# Designing a minibinder for a Psychromonas GTP-binding protein

The target is a GTP-binding protein from Psychromonas, or possibly one domain of it.

Target sequence: MQQKISCHLIAGFLGAGKTHFIKQLTANKPINERWVILVNEVGQQSYPIDQLKAQNIAVKTVLGGCLCCTAGLPFRVALNEMIRDNKPDRIFIEPAGAGHLDNIKTLLTGQFYQPIINIAPTQCLLNTAHLNDATFSEHESYQQLIQQSDALLIYSGEGVKQAEVMAERFAKPLTILQSNKQDYRLLHAVD

Starting binder sequence: PKYKRKNPDLNVSDEDYDAMMELLMSMERPAFRYPDQGNVDKYIDLLAAVSRAAEDLAEEYGVSYDDAAEILEFAEDDVLEELEEERKRTGLPR

Here is the predicted structure of the unmutated complex.
């Protein structure tokens, strides 16, 4: 009897460390689970594809033009084929930006995916350098990405105080990550 | 035309629209009973096959991916309608 696939959207601006974070999650993958990672072409270059494949982790590049790709037909084809071919327990998606995030959330909560996908709270990974740069942290697109996410992540360190201010401002829960190992269970609103 | 368009503004002729719909509707469809857990693999196979066919048809007929996605969405709706009609036939009142 197959459970719904858990789908994790890991948002964040370029240079936030999304790929690094997802790679840290793979270190704690249960050996009997199968994972799919959907990324754009730039993110794919950061993943050790053959090593991950040996761990039952399939990585798929979604080619959709620029970094502002929508959840259009090529994305749907890639998603559907990766689900069919890998039968994953979990899918991790690196959205390209706020517009891509909204489109993916709408698609995955819609009638065609609701029966097979349980979308986890969308996480936005904050970066200390971005938070300390007012030209970045005050930019509308940065704030829009935070607003459209369900929860915020920050690695422990100098940026935590600024991340707490941002989380309070946007009324988002914040998780402070330790520096080396991440467990996928922290991505759920578990009771 | 054989198939009613849900979006009349699609930039495709009636003949091409009907041909695309006929191909999509002719694809093998197991006795899918959504949301039956025993049919999840068959449902996944259907989603993959329909979306791949829509992408191939978009390329073959030279229509945009957005137009092909609209056709795909309509074909998926027809599947849901067929499932609902089948429930009515099999779940008739005593």
């Amino acid at each position: 009897m197959q459970q719904k696939i858990s789908c994790h959207l890991i948002a964040g601006f370029l240079g936030a460390g999304k790929t690094h974070f997802i790679k840290q999650l793979t270190a704690n993958k249960p050996i009997n689970e199968r994972w799919v990672i959907l990324v754009n072409e730039v993110g794919q270059q950061s993943y050790p594809i053959d090593q991950l494949k040996a761990q039952n982790i399939a990585v798929k590049t979604v080619l959709g033009g620029c970094l502002c790709c929508t959840a259009g037909l090529p994305f749907r084809v890639a998603l559907n084929e990766m689900i069919r071919d890998n039968k994953p327990d979990r899918i991790f998606i690196e959205p390209a930006g706020a517009g891509h995030l909204d489109n993916i959330k709408t698609l995955l909560t819609g009638q065609f995916y609701q029966p097979i996908i349980n979308i986890a709270p969308t996480q936005c990974l904050l970066n200390t350098a971005h938070l300390n740069d007012a030209t970045f942290s005050e930019h509308e697109s940065y704030q829009q990405l935070i607003q459209q996410s369900d929860a915020l992540l920050i690695y422990s360190g100098e940026g935590v105080k600024q991340a707490e201010v941002m989380a309070e401002r946007f009324a988002k829960p914040l998780t402070i990550l330790q520096s080396n190992k991440q467990d996928y269970r922290l991505l759920h609103a578990v009771d | 035309p054989k198939y009613k368009r849900k979006n009349p503004d699609l930039n495709v002729s009636d003949e091409d629209y009907d041909a695309m719909m006929e191909l999509l509707m002719s694809m093998e469809r197991p006795a899918f009973r959504y949301p039956d857990q025993g049919n999840v693999d068959k449902y996944i196979d259907l989603l993959a096959a329909v979306s791949r066919a829509a992408e191939d048809l978009a390329e073959e007929y030279g229509v945009s991916y957005d137009d092909a996605a609209e056709i795909l969405e309509f074909a998926e709706d027809d599947v849901l309608e067929e499932l609902e009609e089948e429930r009515k036939r099999t779940g008739l009142p005593r």

All structures and binding effects described here are computational predictions, not experimental measurements.

## The binder's second helix

What happens when binder Ser51 to Thr is paired with Glu55 to Phe?

Result: Predicted affinity increases greatly, and this variant becomes the working design. Thr51 keeps serine's hydrogen bond to target Asn80 and contact with Val77, and also reaches target Arg76. Phe55 lies against target Leu73 and Val77, as glutamate did, while binder Phe32 gains contact with target Phe112. Added nonpolar surface may help, but neither swap can be credited alone.

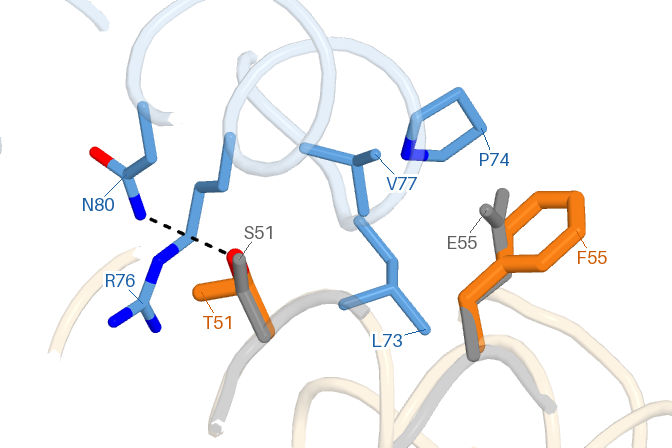
Ser51 to Thr and Glu55 to Phe, with old side chains gray, new ones orange, and target Leu73, Pro74, Arg76, Val77 and Asn80 blue. The close-ups each come from a single predicted structure, whose polar contacts are dashed; the text follows the consensus of the predictions, so the two can differ.

## Around target Phe112

How does binder Glu76 to Ser fare?

Result: It comes out behind in the prediction and is dropped. Glutamate forms a salt bridge with target Arg76 and rests against target Phe112. Serine holds no lasting contact, probably because it is too short to reach either.

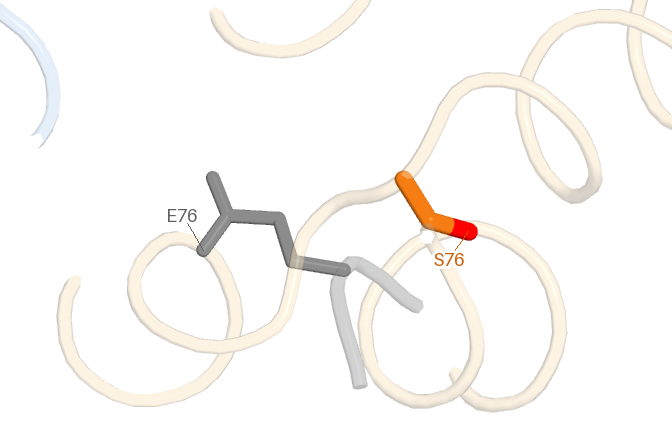
Glu76 to Ser, with the old binder overlaid on the new pose and no target residue near enough to draw.

What follows from combining binder Pro35 to Leu, Tyr43 to Met and Arg52 to Val?

Result: Computed binding goes down, so the working design stays. Leu35 keeps proline's contact with target Pro115 and adds Phe112. Met43, however, loses tyrosine's hydrogen bond to the target Phe112 backbone and its contact with Ile116, and Val52 cannot replace arginine's salt bridge to target Glu81. The lost polar links may outweigh the new packing.

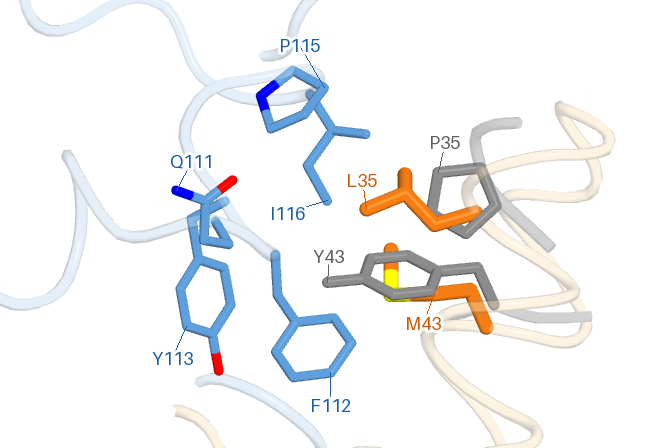
Tyr43 to Met and Pro35 to Leu, with target Gln111, Phe112, Tyr113, Pro115 and Ile116.

What does binder Glu76 to Met do?

Result: This swap is expected to enhance affinity and joins the working design. Methionine gives up the salt bridge to target Arg76 but lies against target Gln111 and Phe112. Binder Glu28 and Leu72 now meet that aromatic ring too. Fuller packing around it seems to repay the lost charge pair.

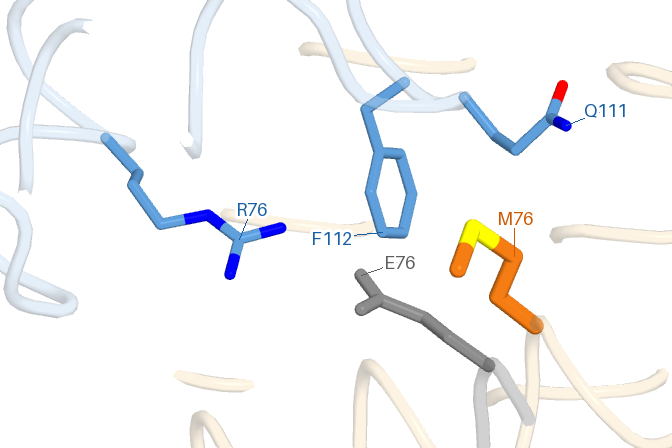
Glu76 to Met, with target Arg76, Gln111 and Phe112.

## Along the target helix from Leu73 to Arg84

How do binder Gln37 to Trp and Thr51 to Trp fare together?

Result: The pair is predicted to destabilize the complex strongly and is discarded. Trp37 reaches target Gln2, where glutamine had no regular partner. Trp51 touches target Leu73, Arg76, Asn80 and Phe112 but loses threonine's hydrogen bond, and binder Glu28 and Phe32 leave target Phe112. The bulky ring at 51 may disturb the surrounding fit.

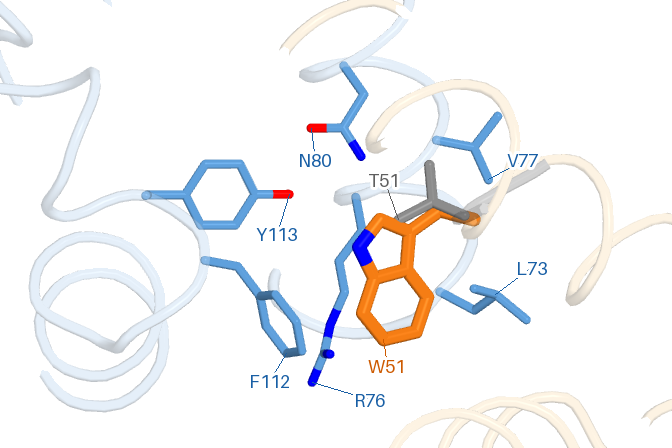
Thr51 to Trp, with target Leu73, Arg76, Val77, Asn80, Phe112 and Tyr113.

What is the effect of binder Ala54 to Glu with Leu80 to Ile?

Result: Predicted affinity decreases sharply, and neither swap is kept. Glu54 retains alanine's contact with target Leu73 and adds a salt bridge to target Arg76, while Ile80 loses leucine's contact with target Gln111. That loss, or the cost of placing a charge beside a nonpolar residue, could outweigh the new bridge.

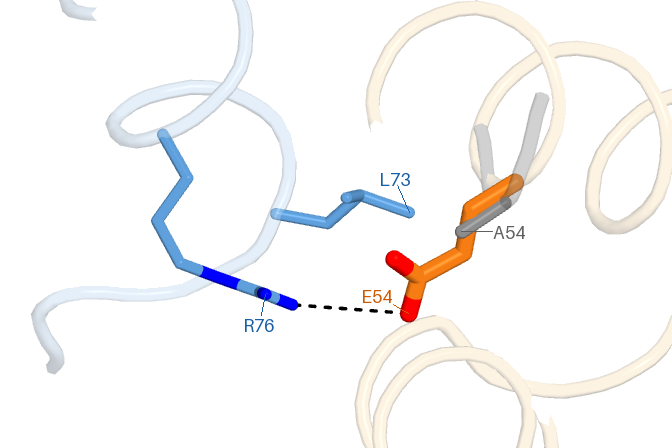
Ala54 to Glu, with target Leu73 and Arg76.

What happens with binder Leu47 to Lys and Ala48 to Asp?

Result: The variant comes out far behind in the prediction and is set aside. In the working design, Leu47 meets target Asn80, Phe112 and Tyr113, and Ala48 sits against target Asn80 and Arg84. The variant cannot be placed reliably, so its contacts are unknown. Burying charged groups at these positions is plausibly costly.

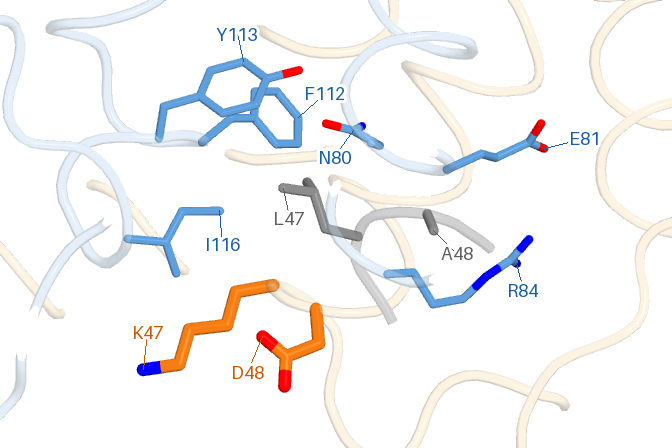
Leu47 to Lys and Ala48 to Asp, overlaid on the earlier design's pose, with target Asn80, Glu81, Arg84, Phe112, Tyr113 and Ile116.

How does the complex respond to binder Glu73 to Asp?

Result: The swap is expected to reduce affinity, so Glu73 stays. Both acids, on the third helix, pair with target Arg76 and touch target Phe112, so their own contacts do not explain the difference. The shorter chain may shift the binder, whose Glu28 and Phe32 lose contact with target Phe112.

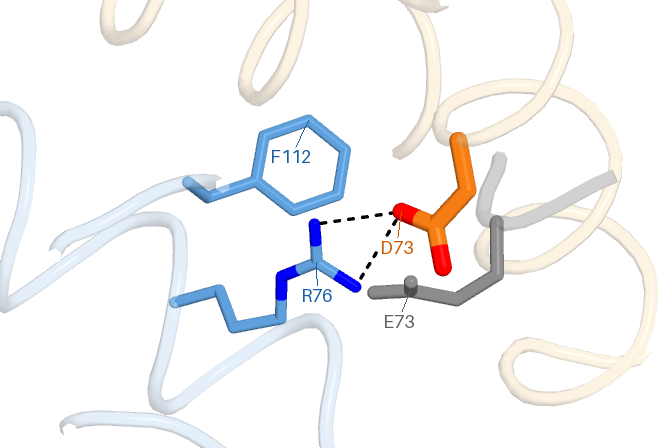
Glu73 to Asp, with target Arg76 and Phe112.

What comes of binder Ala54 to Trp, Phe55 to Tyr and Leu72 to Ile?

Result: Computed binding goes down, and the working design is unchanged. Trp54 reaches only target Leu73, as alanine did. Tyr55 keeps target Leu73 and Val77 but loses Pro74, and Ile72 gives up leucine's contact with target Phe112. Binder Glu73 also loses its bridge to target Arg76. The individual costs cannot be separated.

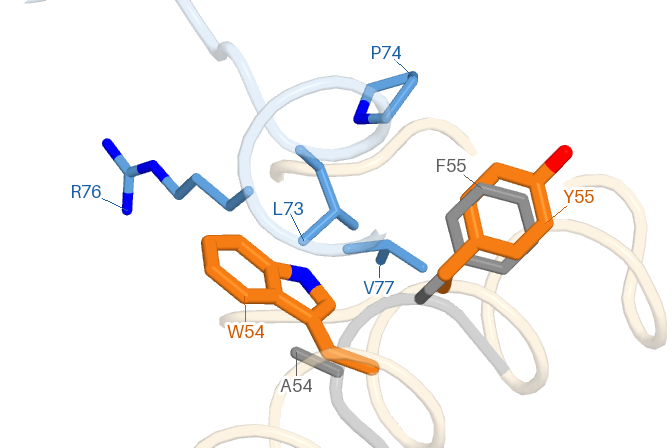
Phe55 to Tyr and Ala54 to Trp, with target Leu73, Pro74, Arg76 and Val77.

What if binder Ala48 to Trp accompanies Arg52 to Val?

Result: Predicted affinity decreases greatly, and both swaps are dropped. Trp48 adds target Glu81 to alanine's contacts with Asn80 and Arg84, but Val52 forfeits the salt bridge to that same glutamate. Crowding at 48 and the missing charge pair may both contribute.

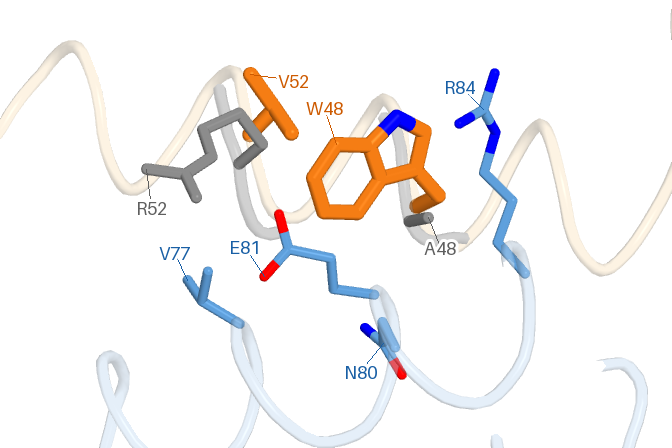
Ala48 to Trp and Arg52 to Val, with target Val77, Asn80, Glu81 and Arg84.

## The target's loop, its helix and the interface rim

What does binder Met76 to Gly do?

Result: It is predicted to destabilize the complex severely, so Met76 stays. Glycine has no side chain to cover target Gln111 and Phe112, and binder Glu28 and Leu72 also lose that ring. As with serine, the likely lesson is that position 76 needs reach. Glycine may also loosen the third helix.

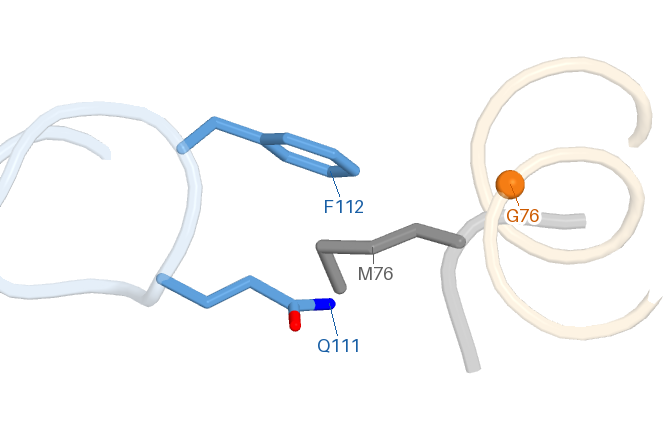
Met76 to Gly, with target Gln111 and Phe112.

How does binder Ala48 to Met fare on its own?

Result: It comes out behind in the prediction and is not kept. Methionine touches target Asn80 and Arg84, just as alanine does, while nearby binder Ile44 trades target Ile116 for Asn80. This rearrangement suggests that there is little spare room at 48.

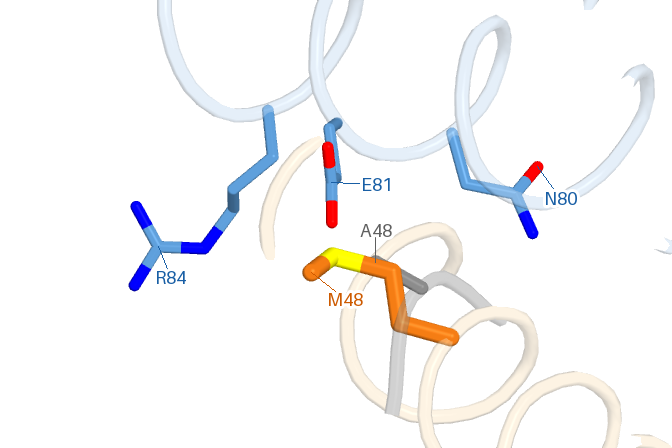
Ala48 to Met, with target Asn80, Glu81 and Arg84.

What is the effect of binder Gln37 to Glu?

Result: Predicted affinity is essentially unchanged, and the working design keeps Gln37. Neither side chain at this first-helix position stays in contact with the target, which probably explains why the added charge matters so little.

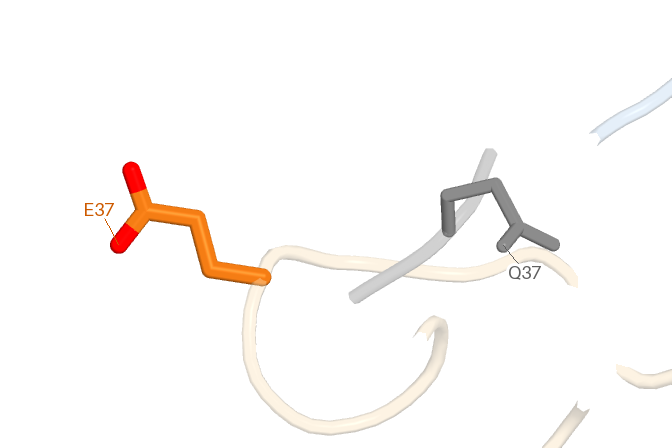
Gln37 to Glu, with the old binder overlaid on the new pose and no target residue near enough to draw.

What follows from binder Asp45 to Gln plus Arg52 to Trp?

Result: Computed binding goes down steeply, and the variant is discarded. In the working design, Asp45 only grazes target Arg84, whereas Arg52 pairs with target Glu81. No trustworthy arrangement emerges for the variant. Tryptophan cannot form that salt bridge, which is one possible cause.

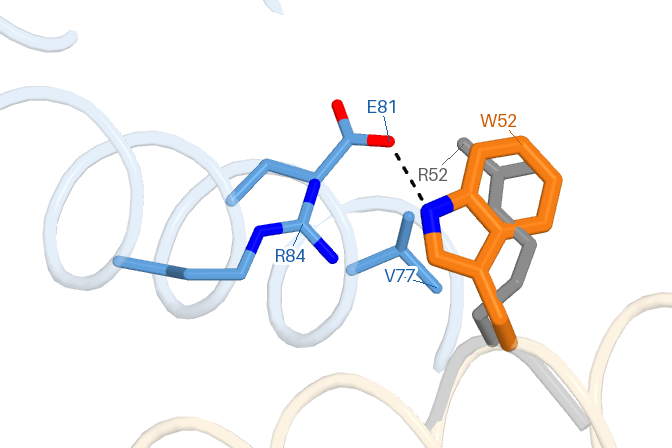
Arg52 to Trp, with target Val77, Glu81 and Arg84.

How do binder Glu28 to Leu, Phe55 to Glu and Met76 to Glu fare together?

Result: They are predicted to stabilize the complex, and the variant becomes the working design. Leu28, on the first helix, replaces an acid with a nonpolar side chain against target Phe112. Glu55 keeps target Leu73 and Val77 but loses Pro74. Glu76 leaves target Gln111, still touches Phe112 and restores the bridge to target Arg76. Binder Asp41 also pairs with target Lys87.

Positions 55 and 76 are back to their starting residues. Since glutamate at 76 earlier trailed methionine, Leu28 is a plausible contributor, but this comparison does not isolate it.

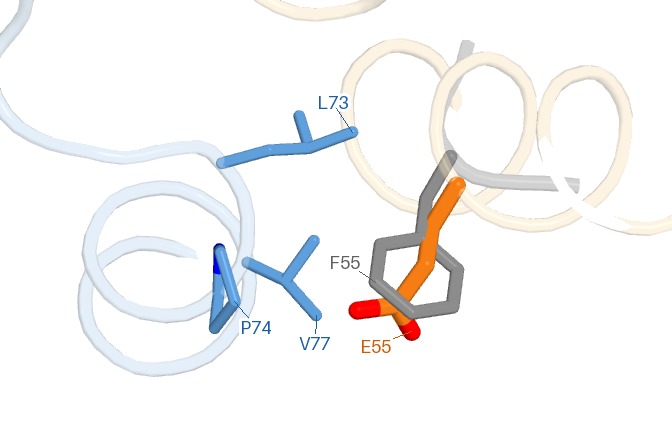
Phe55 to Glu, with target Leu73, Pro74 and Val77.

## The binder's second and third helices

What happens with binder Val40 to Tyr, Ala48 to His and Leu72 to Trp?

Result: The combination is expected to reduce affinity and is dropped. Tyr40 meets target Pro115, where valine only brushed Ile116. Trp72 keeps target Arg76 and adds Leu73. His48 retains target Glu81 and Arg84 but loses Asn80, and binder Thr51 and Ala54 leave target Arg76 and Leu73, respectively. The added bulk may unsettle the second helix.

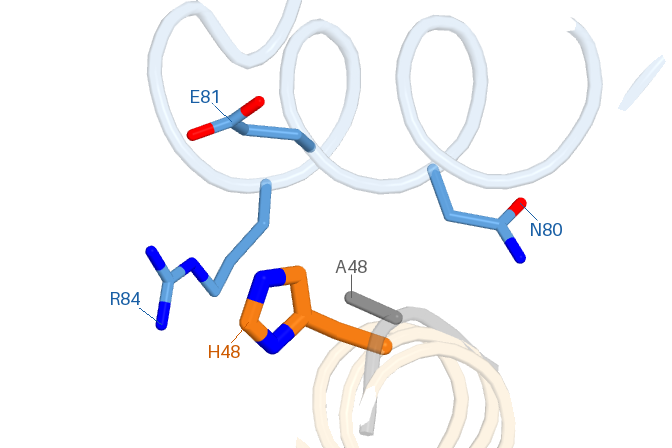
Ala48 to His, with target Asn80, Glu81 and Arg84.

What comes of binder Ala48 to Val with Leu72 to Lys?

Result: The variant comes out far behind in the prediction, and the working design stands. Val48 keeps alanine's partners, target Asn80, Glu81 and Arg84. Lys72 brings a positive charge close to target Arg76, where leucine simply packed, and binder Glu55 loses target Leu73 and Val77. Repulsion is a likely factor, though branched valine may also fit poorly.

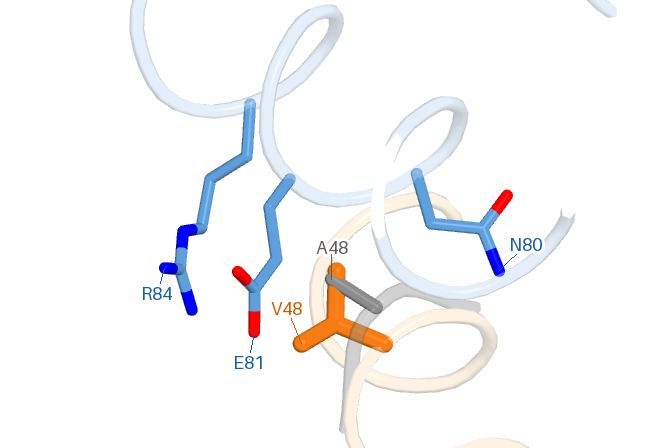
Ala48 to Val, with target Asn80, Glu81 and Arg84.

## The whole interface

The best design overall comes from the variant combining Glu28 to Leu, Phe55 to Glu and Met76 to Glu. It differs from the start only by Glu28 to Leu and Ser51 to Thr, yet its predicted affinity is far higher, and its interface is modelled with confidence.

Final binder sequence: PKYKRKNPDLNVSDEDYDAMMELLMSMLRPAFRYPDQGNVDKYIDLLAAVTRAAEDLAEEYGVSYDDAAEILEFAEDDVLEELEEERKRTGLPR

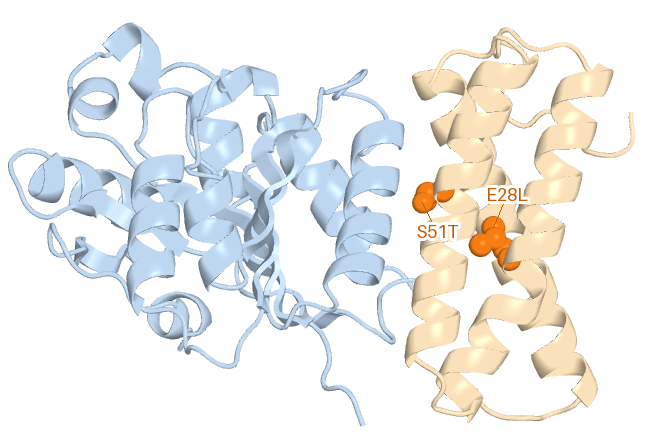
The whole final complex, with the target pale blue, the binder pale orange and the side chains that differ from the start as orange spheres.

Along the target helix, the predictions favor compact side chains flanked by complementary charges. Binder Ala48 fits against target Asn80, Glu81 and Arg84. Every variant replacing it falls behind, although only methionine is tested alone. Binder Thr51 and the Leu47 backbone hydrogen-bond to target Asn80, while binder Arg52 and Asp41 pair with target Glu81 and Lys87. Binder Ile44 supplies nonpolar packing against target Ile83, as binder Ala54 and Tyr65 do against target Leu73. Binder position 55 need not be aromatic.

Around target Phe112, the predictions favor a largely nonpolar cover from binder Leu28, Phe32, Tyr43 and Leu80, with the tyrosine also hydrogen-bonding to the target backbone. Binder position 76 appears to need a long side chain, such as methionine or glutamate, that reaches the ring.

The predictions argue against very short residues at binder position 76, extra bulk at 48 and shortening Glu73. With less certainty, because the swaps come in combinations, they also disfavor tryptophan at 51, charges at 47, 48 or 54, removing Arg52, and placing a positive charge beside target Arg76.